# Substitutions in a minibinder for a Rhizobium Crp/Fnr regulator

The target is a Crp/Fnr family transcriptional regulator from Rhizobium, or possibly one domain of it. Its site spans strands, loops and helices, mixing hydrophobic side chains with many charged ones.

Target sequence: MHASFNAAPHAASTPKFGSRFPAAVTGFAKPQLVINFTADEEIYGPGDKAGTFYKVAYGAVRIYRLLTDGRRQIIAFHLAGETFGFEPGLTHGFFAESITESGLRAYSQHDSAETSHELLSLALNEMVRAQEHLLVVGRQTALERIISFLLDISSRQGDLEHTELPMSRIDIADYLGMTIETVSRAFAKLRQEGYINLPNARTVEIRRGHALRDLCE

Starting binder, 66 residues: MKVDPELEEYLREFASMSDEEAAKFLDSEKFEEFYKAAGLDGEYMSRKGGYSIRQLKYLVRRFLAR

The two are predicted to dock like this:
């Protein structure tokens, strides 16, 4: 009796359903095609089936829920190179939306042991980030929240002097649990005191990063 | 909470149809009544520029479930 490696398995399937690739994909090994989203486009929402997660190829994403009175609470932003949408259960609990024109690569959450190991690392990182955000919104003043936000976004982009801010002031307000007026006043104060410049609506220049960190003491 | 049965029927129908159909089914007077009945923050909505169809369906379903 021989178990010929080539003998039987390949030809059994006549797959003319025009369907699924990719037979060759393993874990994160091969990126999928980029799925394009326009600005402010829904990626998924509460109750949608989970099991697919995404990596941001370009653009930015916000994750949020609607509160009892219909106000939005944003719980996370995801920038280019970051991963989101993995769930412990079978359905999504939050909305995910593009902020700007965005491209996402989609991956199966259950492809392999290698995928599971990398997802654990990503999930632990998300947990730490959520804990840090809890401390911000639970204890910091409005000015400190804005400072913490700017430093976080800057560090996620490599601590460049000119940092991109893809999200609106309204998004920042809903993320930090503040009014848009309070956000605007905090930005104005930091600019007036020389800690930042605002060359345009989508860019911040951090001028005194060390001094800025010291304000959160 | 007790709401106008006619509004409730409208909202159930809205939530059950496809997003494309729901967008055509929007009735500004019915949704103004819904916003008031659901206790939605009108000042926030004005600044945000309203809700998408998916957001409206979520809010409607949550309201009807209570």
């Amino acid at each position: 009796m021989h178990a010929s490696f080539n003998a039987a398995p390949h030809a059994a399937s006549t797959p003319k359903f025009g369907s699924r690739f990719p037979a060759a994909v393993t874990g994160f090994a091969k990126p999928q095609l980029v799925i394009n989203f326009t600005a402010d486009e829904e990626i998924y929402g509460p109750g949608d089936k989970a099991g697919t997660f995404y990596k941001v190829a370009y653009g930015a994403v916000r994750i949020y829920r609607l509160l009892t009175d219909g106000r939005r609470q944003i719980i996370a932003f995801h920038l280019a190179g970051e991963t989101f949408g993995f769930e412990p259960g079978l359905t999504h609990g939050f909305f995910a939306e593009s902020i700007t024109e965005s491209g996402l690569r989609a991956y199966s959450q259950h492809d392999s042991a290698e995928t599971s190991h990398e997802l654990l690392s990503l999930a632990l990182n998300e947990m730490v980030r959520a804990q840090e955000h809890l401390l911000v919104v639970g204890r910091q003043t409005a000015l400190e929240r804005i400072i913490s936000f700017l430093l976080d976004i800057s560090s996620r982009q490599g601590d460049l002097e000119h940092t991109e801010l893809p999200m609106s002031r309204i998004d920042i307000a809903d993320y930090l649990g503040m009014t848009i007026e309070t956000v605007s006043r905090a930005f104005a104060k930091l600019r007036q005191e020389g800690y930042i410049n605002l060359p345009n609506a989508r860019t911040v220049e951090i001028r005194r990063g060390h001094a800025l960190r010291d304000l959160c003491e | 909470m007790k709401v106008d049965p006619e509004l409730e029927e409208y909202l159930r129908e809205f939530a059950s149809m496809s997003d494309e159909e729901a967008a055509k089914f929007l009735d500004s007077e019915k949704f103004e009544e819904f916003y008031k009945a659901a206790g939605l923050d009108g000042e926030y909505m004005s600044r945000k520029g309203g809700y998408s169809i998916r957001q409206l369906k979520y809010l409607v379903r949550r309201f009807l479930a209570r």

The target's strands supply Tyr64, Leu66, Gly70, Arg71, Arg72, Phe95 and Glu97. Its loops add Glu42, Asp48, Thr68 and Asp69, and its helices add Ile170, Asp174, Ile180 and Glu181.

All structures and binding changes here are computed by a model, not measured. Each round tests a variant against the incumbent, the best design so far.

## Round 1: Q55Y

In which direction does Q55Y shift affinity for the target?

Prediction: Downward; affinity likely drops sharply. Binder Gln55, in helix 5, hydrogen-bonds to target Tyr64 and rests against Leu66 and Phe95. The variant cannot be placed reliably, so its contacts are unknown, but a tyrosine ring may be too bulky here. The starting design remains the incumbent.

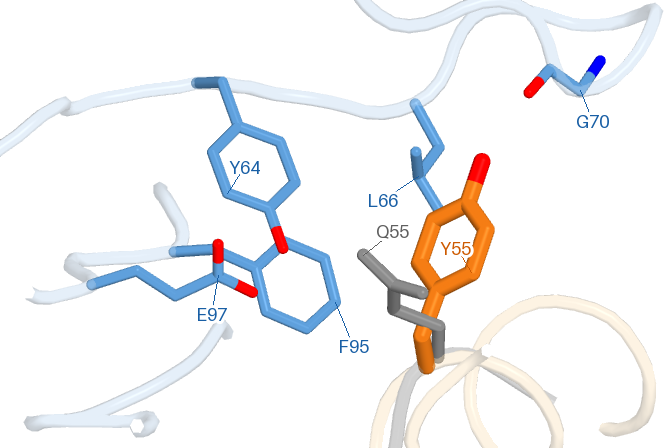
Q55Y overlaid on the earlier pose, with the old side chain gray, the new one orange, and target residues including Tyr64, Leu66 and Phe95 blue. In every panel, a dashed line is a polar contact in that particular model; some don't hold up in repeat predictions, and the text doesn't count them.

## Round 2: L59F

How does L59F change affinity for the target?

Prediction: It probably lowers it. Binder Leu59, also in helix 5, makes a hydrophobic contact with target Leu66. Phenylalanine is hydrophobic too, which suggests that size or shape is the problem, although the variant's pose is too uncertain to confirm this. Leu59 stays.

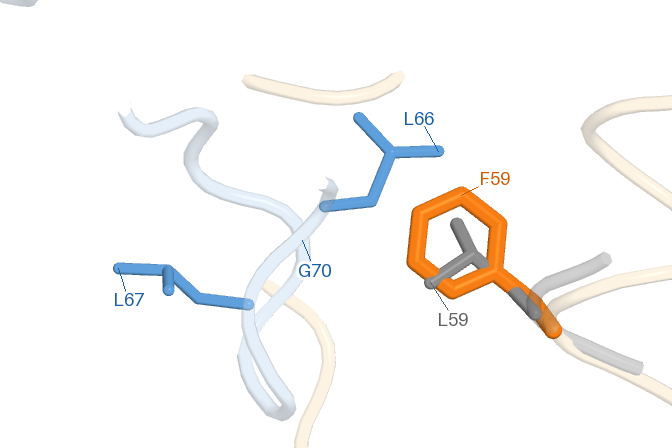
L59F with target Leu66, Leu67 and Gly70.

## Round 3: Y44W/L59M

What is the verdict on Y44W/L59M?

Prediction: Detrimental to modelled binding. Binder Tyr44, in helix 4, lies against target Arg71 and Arg72 and hydrogen-bonds to Asp174 and the Arg72 backbone. Tryptophan lacks its hydroxyl, while methionine puts a more flexible chain where Leu59 meets target Leu66. No dependable pose emerges, and either substitution could be responsible. Neither is kept.

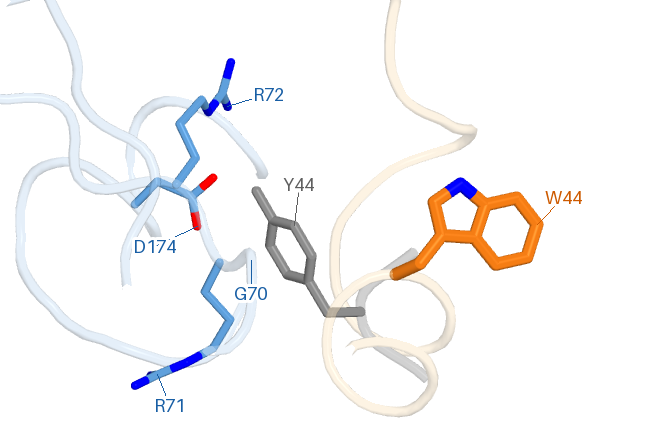
Y44W overlaid on the earlier pose, with target Arg71, Arg72 and Asp174.

## Round 4: Q55L/R62Y

Would you expect Q55L/R62Y to loosen the binder's hold?

Prediction: Yes, the computed hold loosens greatly. Leucine cannot make binder Gln55's hydrogen bond to target Tyr64. Tyrosine is unlikely to reproduce the bonds from binder Arg62, in helix 5, to the backbone of target Leu66, Leu67 and Thr68. The variant's placement is uncertain and the two effects cannot be separated. The incumbent stands.

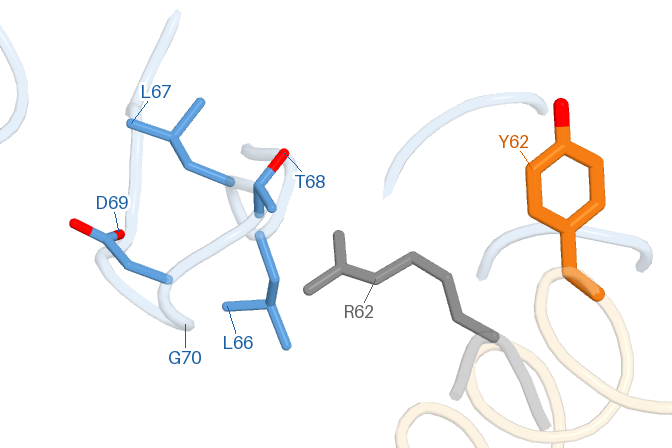
R62Y overlaid on the earlier pose, with target Leu66, Leu67 and Thr68.

## Round 5: L59Q

Does L59Q weaken binding?

Prediction: Yes, it is expected to. A polar amide replaces the binder leucine that touches target Leu66, and the model settles on no clear arrangement. Since phenylalanine also falls short, the position seems to prefer a hydrophobic side chain of leucine's size and shape. Leu59 is retained.

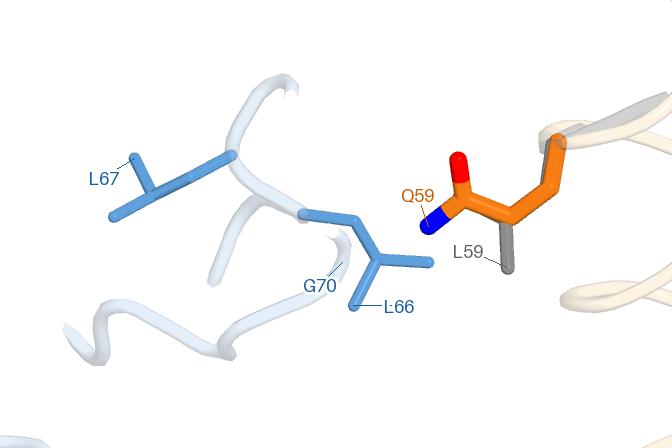
L59Q with target Leu66, Leu67 and Gly70.

## Round 6: L40A/R54K

If the L40A/R54K variant were built, would it beat the incumbent at binding?

Prediction: Probably not; they are modelled as about even. Binder Leu40 sits in a loop against target Asp69, which alanine hardly reaches. In helix 5, binder Arg54 forms salt bridges with target Glu42 and Asp48, and lysine keeps only the first. Binder Asp41 also loses its backbone hydrogen bond to target Asp69, but is relieved of that nearby like charge. New contacts, including binder Tyr51 with target Leu66, may offset the losses. The pair is not adopted.

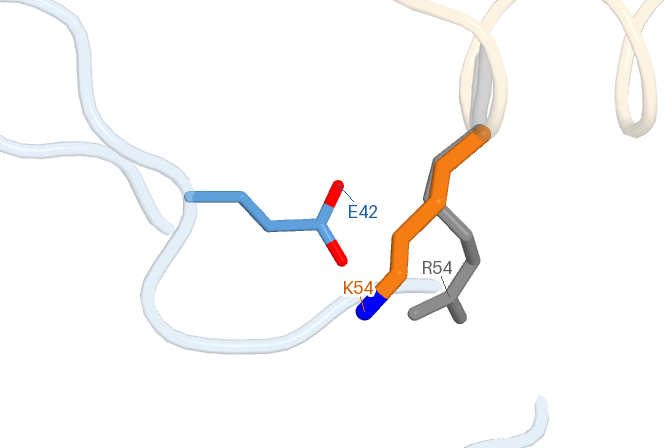
R54K with target Glu42, the old binder overlaid on the new pose.

## Round 7: G39K/L40I

Which way does G39K/L40I move affinity?

Prediction: Upward; affinity likely rises a great deal. In the binder's loop, position 39 only grazes target Asp69 before and after, and Ile40 leans on Asp69 as leucine does. Elsewhere, binder Leu59 gains contact with target Gly70 and binder Arg66 with target Thr68, while binder Arg62 loses its hydrogen bonds to the Leu67 and Thr68 backbone.

These shifts do not readily explain so large a gain. Replacing glycine and adding a beta-branched residue may stiffen the loop, but neither substitution can be credited alone. The variant becomes the incumbent.

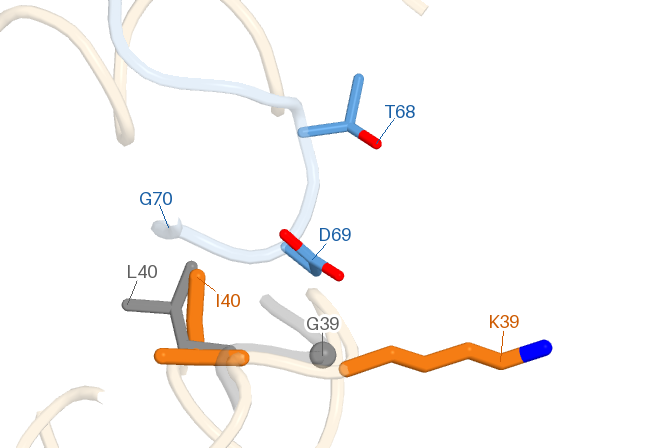
G39K/L40I with target Thr68, Asp69 and Gly70.

## Round 8: R62Q

What does R62Q do to affinity?

Prediction: It probably raises it. Like the incumbent's arginine, binder Gln62 hydrogen-bonds to the backbone of target Leu66 and touches Thr68. Binder Arg66 loses its own contact with Thr68. A shorter, neutral side chain apparently suffices, though the contacts do not show why it does better. R62Q is carried forward.

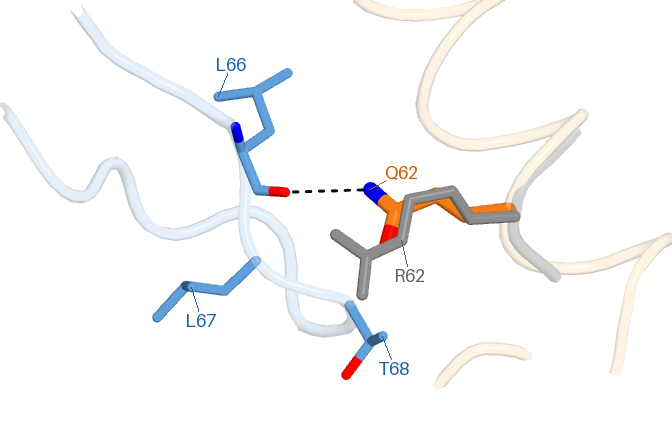
R62Q with target Leu66, Leu67 and Thr68.

## Round 9: D41L/Y44E

What is your verdict on D41L/Y44E?

Prediction: Severely detrimental to computed binding. The incumbent's Tyr44 nestles among target Gly70, Arg71, Arg72, Ile170 and Asp174, hydrogen-bonding to Arg72 and Asp174. Glutamate keeps only the Gly70 and Arg71 contacts. In the binder's loop, Leu41 lacks Asp41's backbone hydrogen bond to target Asp69, and binder Arg47 switches its salt bridge from target Glu181 to Asp174. Losing the ring plausibly matters, but D41L may contribute. Both are discarded.

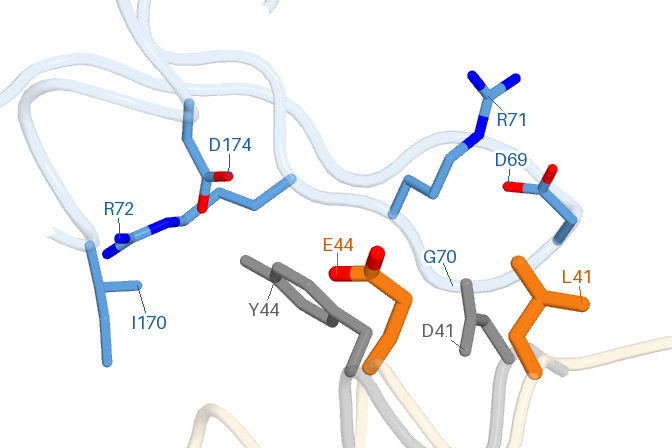
D41L/Y44E with target Asp69, Arg71, Arg72, Ile170 and Asp174.

## Round 10: Y44R

Would you expect Y44R to loosen the hold on the target?

Prediction: Yes, the modelled hold is far looser. Arginine could in principle pair with target Asp174, but it merely brushes Arg71 and makes none of tyrosine's hydrogen bonds. Binder Arg47 also loses target Glu181, and binder Lys48 loses target Arg72, although binder Tyr51 gains target Leu66. This single substitution suggests that Tyr44 seats helix 4 against the target. The incumbent is unchanged.

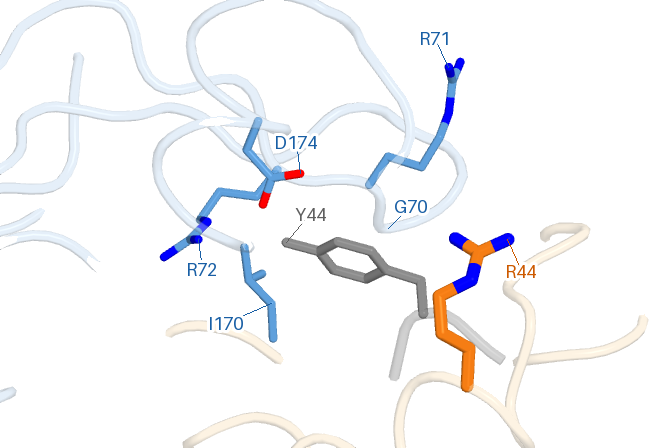
Y44R with target Arg71, Arg72, Ile170 and Asp174.

## Round 11: D41Q/K48L

Does D41Q/K48L weaken binding?

Prediction: Yes, predicted binding weakens. In helix 4, binder Leu48 preserves lysine's contact with target Arg72, but Gln41 gives up the backbone hydrogen bond to target Asp69. Binder Tyr44, though unaltered, loses its hydrogen bonds to target Asp174 and the Arg72 backbone. Gains such as a salt bridge from binder Arg47 to Asp174 apparently fail to compensate. Either substitution might cause the disturbance, and neither is kept.

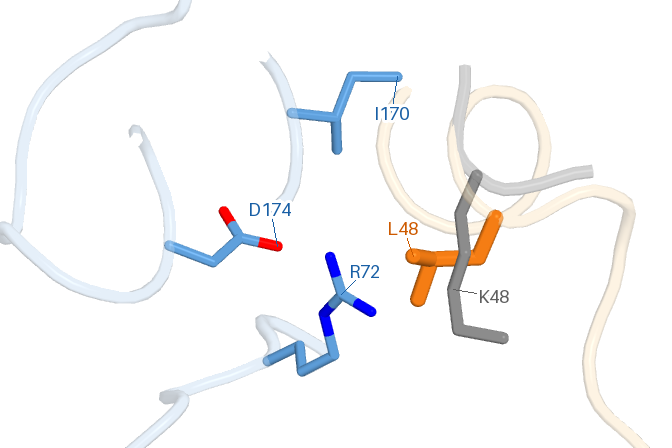
K48L with target Arg72, Ile170 and Asp174.

## Round 12: R47K

Assuming the R47K variant were built, would it outdo the incumbent at binding?

Prediction: Probably not; they are expected to be about level. Lysine in binder helix 4 maintains arginine's salt bridge to target Glu181 and adds a contact with Ile180. Either positive side chain seems to serve. The incumbent keeps Arg47.

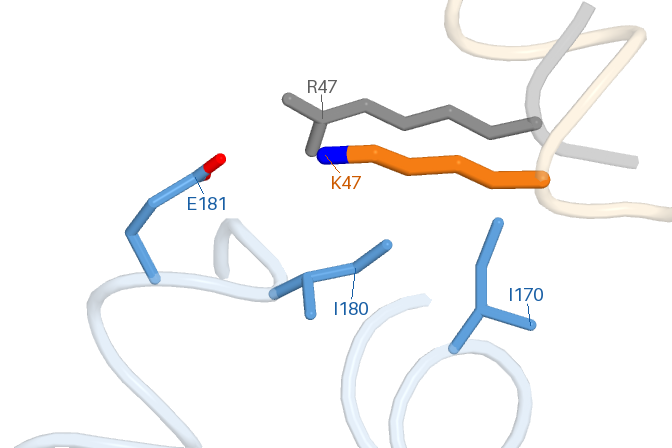
R47K with target Ile170, Ile180 and Glu181.

## Round 13: I40H/Y44D

In which direction does I40H/Y44D shift affinity?

Prediction: Downward; affinity likely falls steeply. Histidine replaces the binder isoleucine beside target Asp69, while aspartate removes the Tyr44 ring and could be repelled by target Asp174. The variant has no trustworthy pose. The result fits the other Tyr44 replacements, although I40H may share the blame. The pair is dropped.

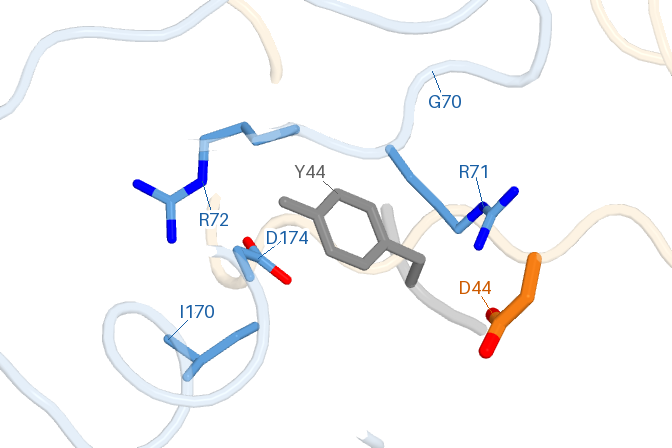
Y44D overlaid on the earlier pose, with target Arg72, Ile170 and Asp174.

## Round 14: Q55E

How does Q55E change affinity for the target?

Prediction: It probably raises it. The incumbent's Gln55 hydrogen-bonds to target Tyr64 and Glu97 and lies against Leu66 and Phe95. Glutamate keeps all but the Glu97 bond, and binder Tyr51 gains contact with target Leu66. Sharing glutamine's shape may let it fit where tyrosine does not. The gain itself is not clear from the contacts, since a negative charge now sits close to Glu97. Q55E joins the incumbent.

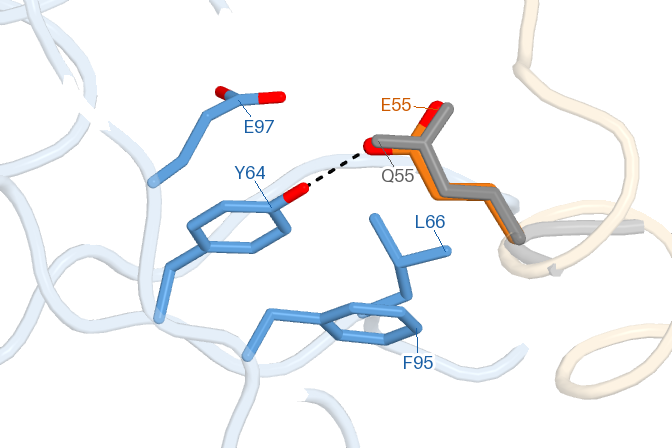
Q55E with target Tyr64, Leu66, Phe95 and Glu97.

## Round 15: K48I

What is the verdict on K48I?

Prediction: Strongly detrimental to modelled binding. Binder Lys48 lies against target Arg72, and since both are positive, their contact is not a salt bridge. The variant cannot be positioned with confidence. Beta-branched isoleucine may suit helix 4 less well than lysine or leucine, both of which reach Arg72. Lys48 stays.

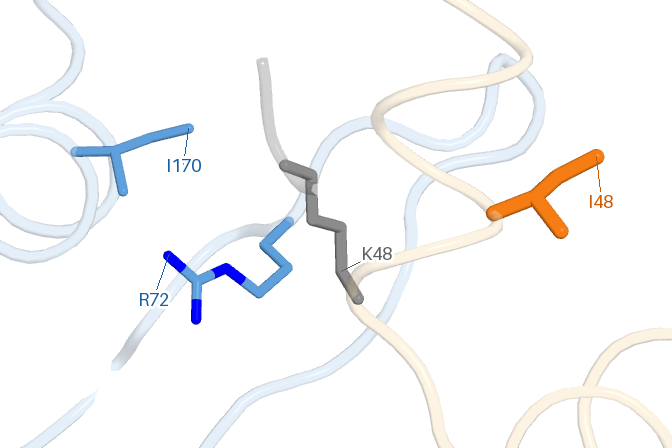
K48I overlaid on the earlier pose, with target Arg72 and Ile170.

## The best design and what the target favors

The best design is the round 14 variant, which carries G39K/L40I/Q55E/R62Q and is predicted to bind far better than the start, through a confidently modelled interface.

Final sequence: MKVDPELEEYLREFASMSDEEAAKFLDSEKFEEFYKAAKIDGEYMSRKGGYSIRELKYLVRQFLAR

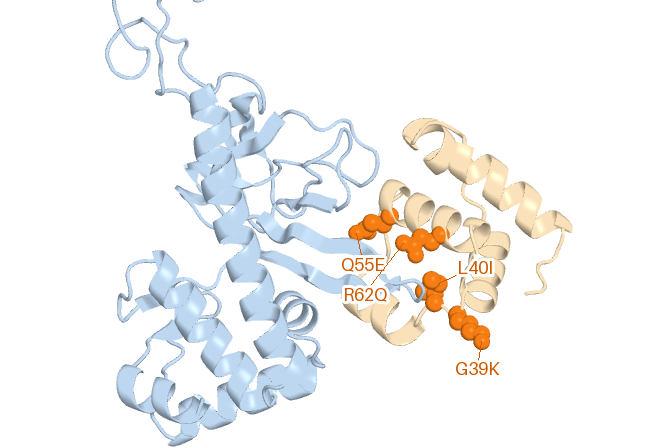
The final complex, with the target pale blue, the binder pale orange and the side chains that differ from the start as orange spheres.

In binder helix 4, the predictions favor tyrosine at 44, where it fits against target Gly70, Arg71 and Ile170 and hydrogen-bonds to Arg72 and Asp174. They favor lysine at 48 and accept arginine or lysine at 47, opposite target Glu181.

In helix 5, they favor glutamate at 55, bonded to target Tyr64, and leucine at 59, against target Leu66. Glutamine is preferred to arginine at 62, although it is not among the final pose's main contacts. Binder Arg54 pairs with target Glu42 and Asp48, and lysine appears tolerable there alongside L40A. Binder Tyr58 and loop residue Tyr51 also cover target Leu66, but neither is tested.

In the loop facing target Asp69, the predictions favor Lys39 and Ile40 together, with Asp41 retained. They advise against replacing Tyr44, especially with a charged residue, and against tyrosine at 55, phenylalanine or glutamine at 59, and isoleucine at 48.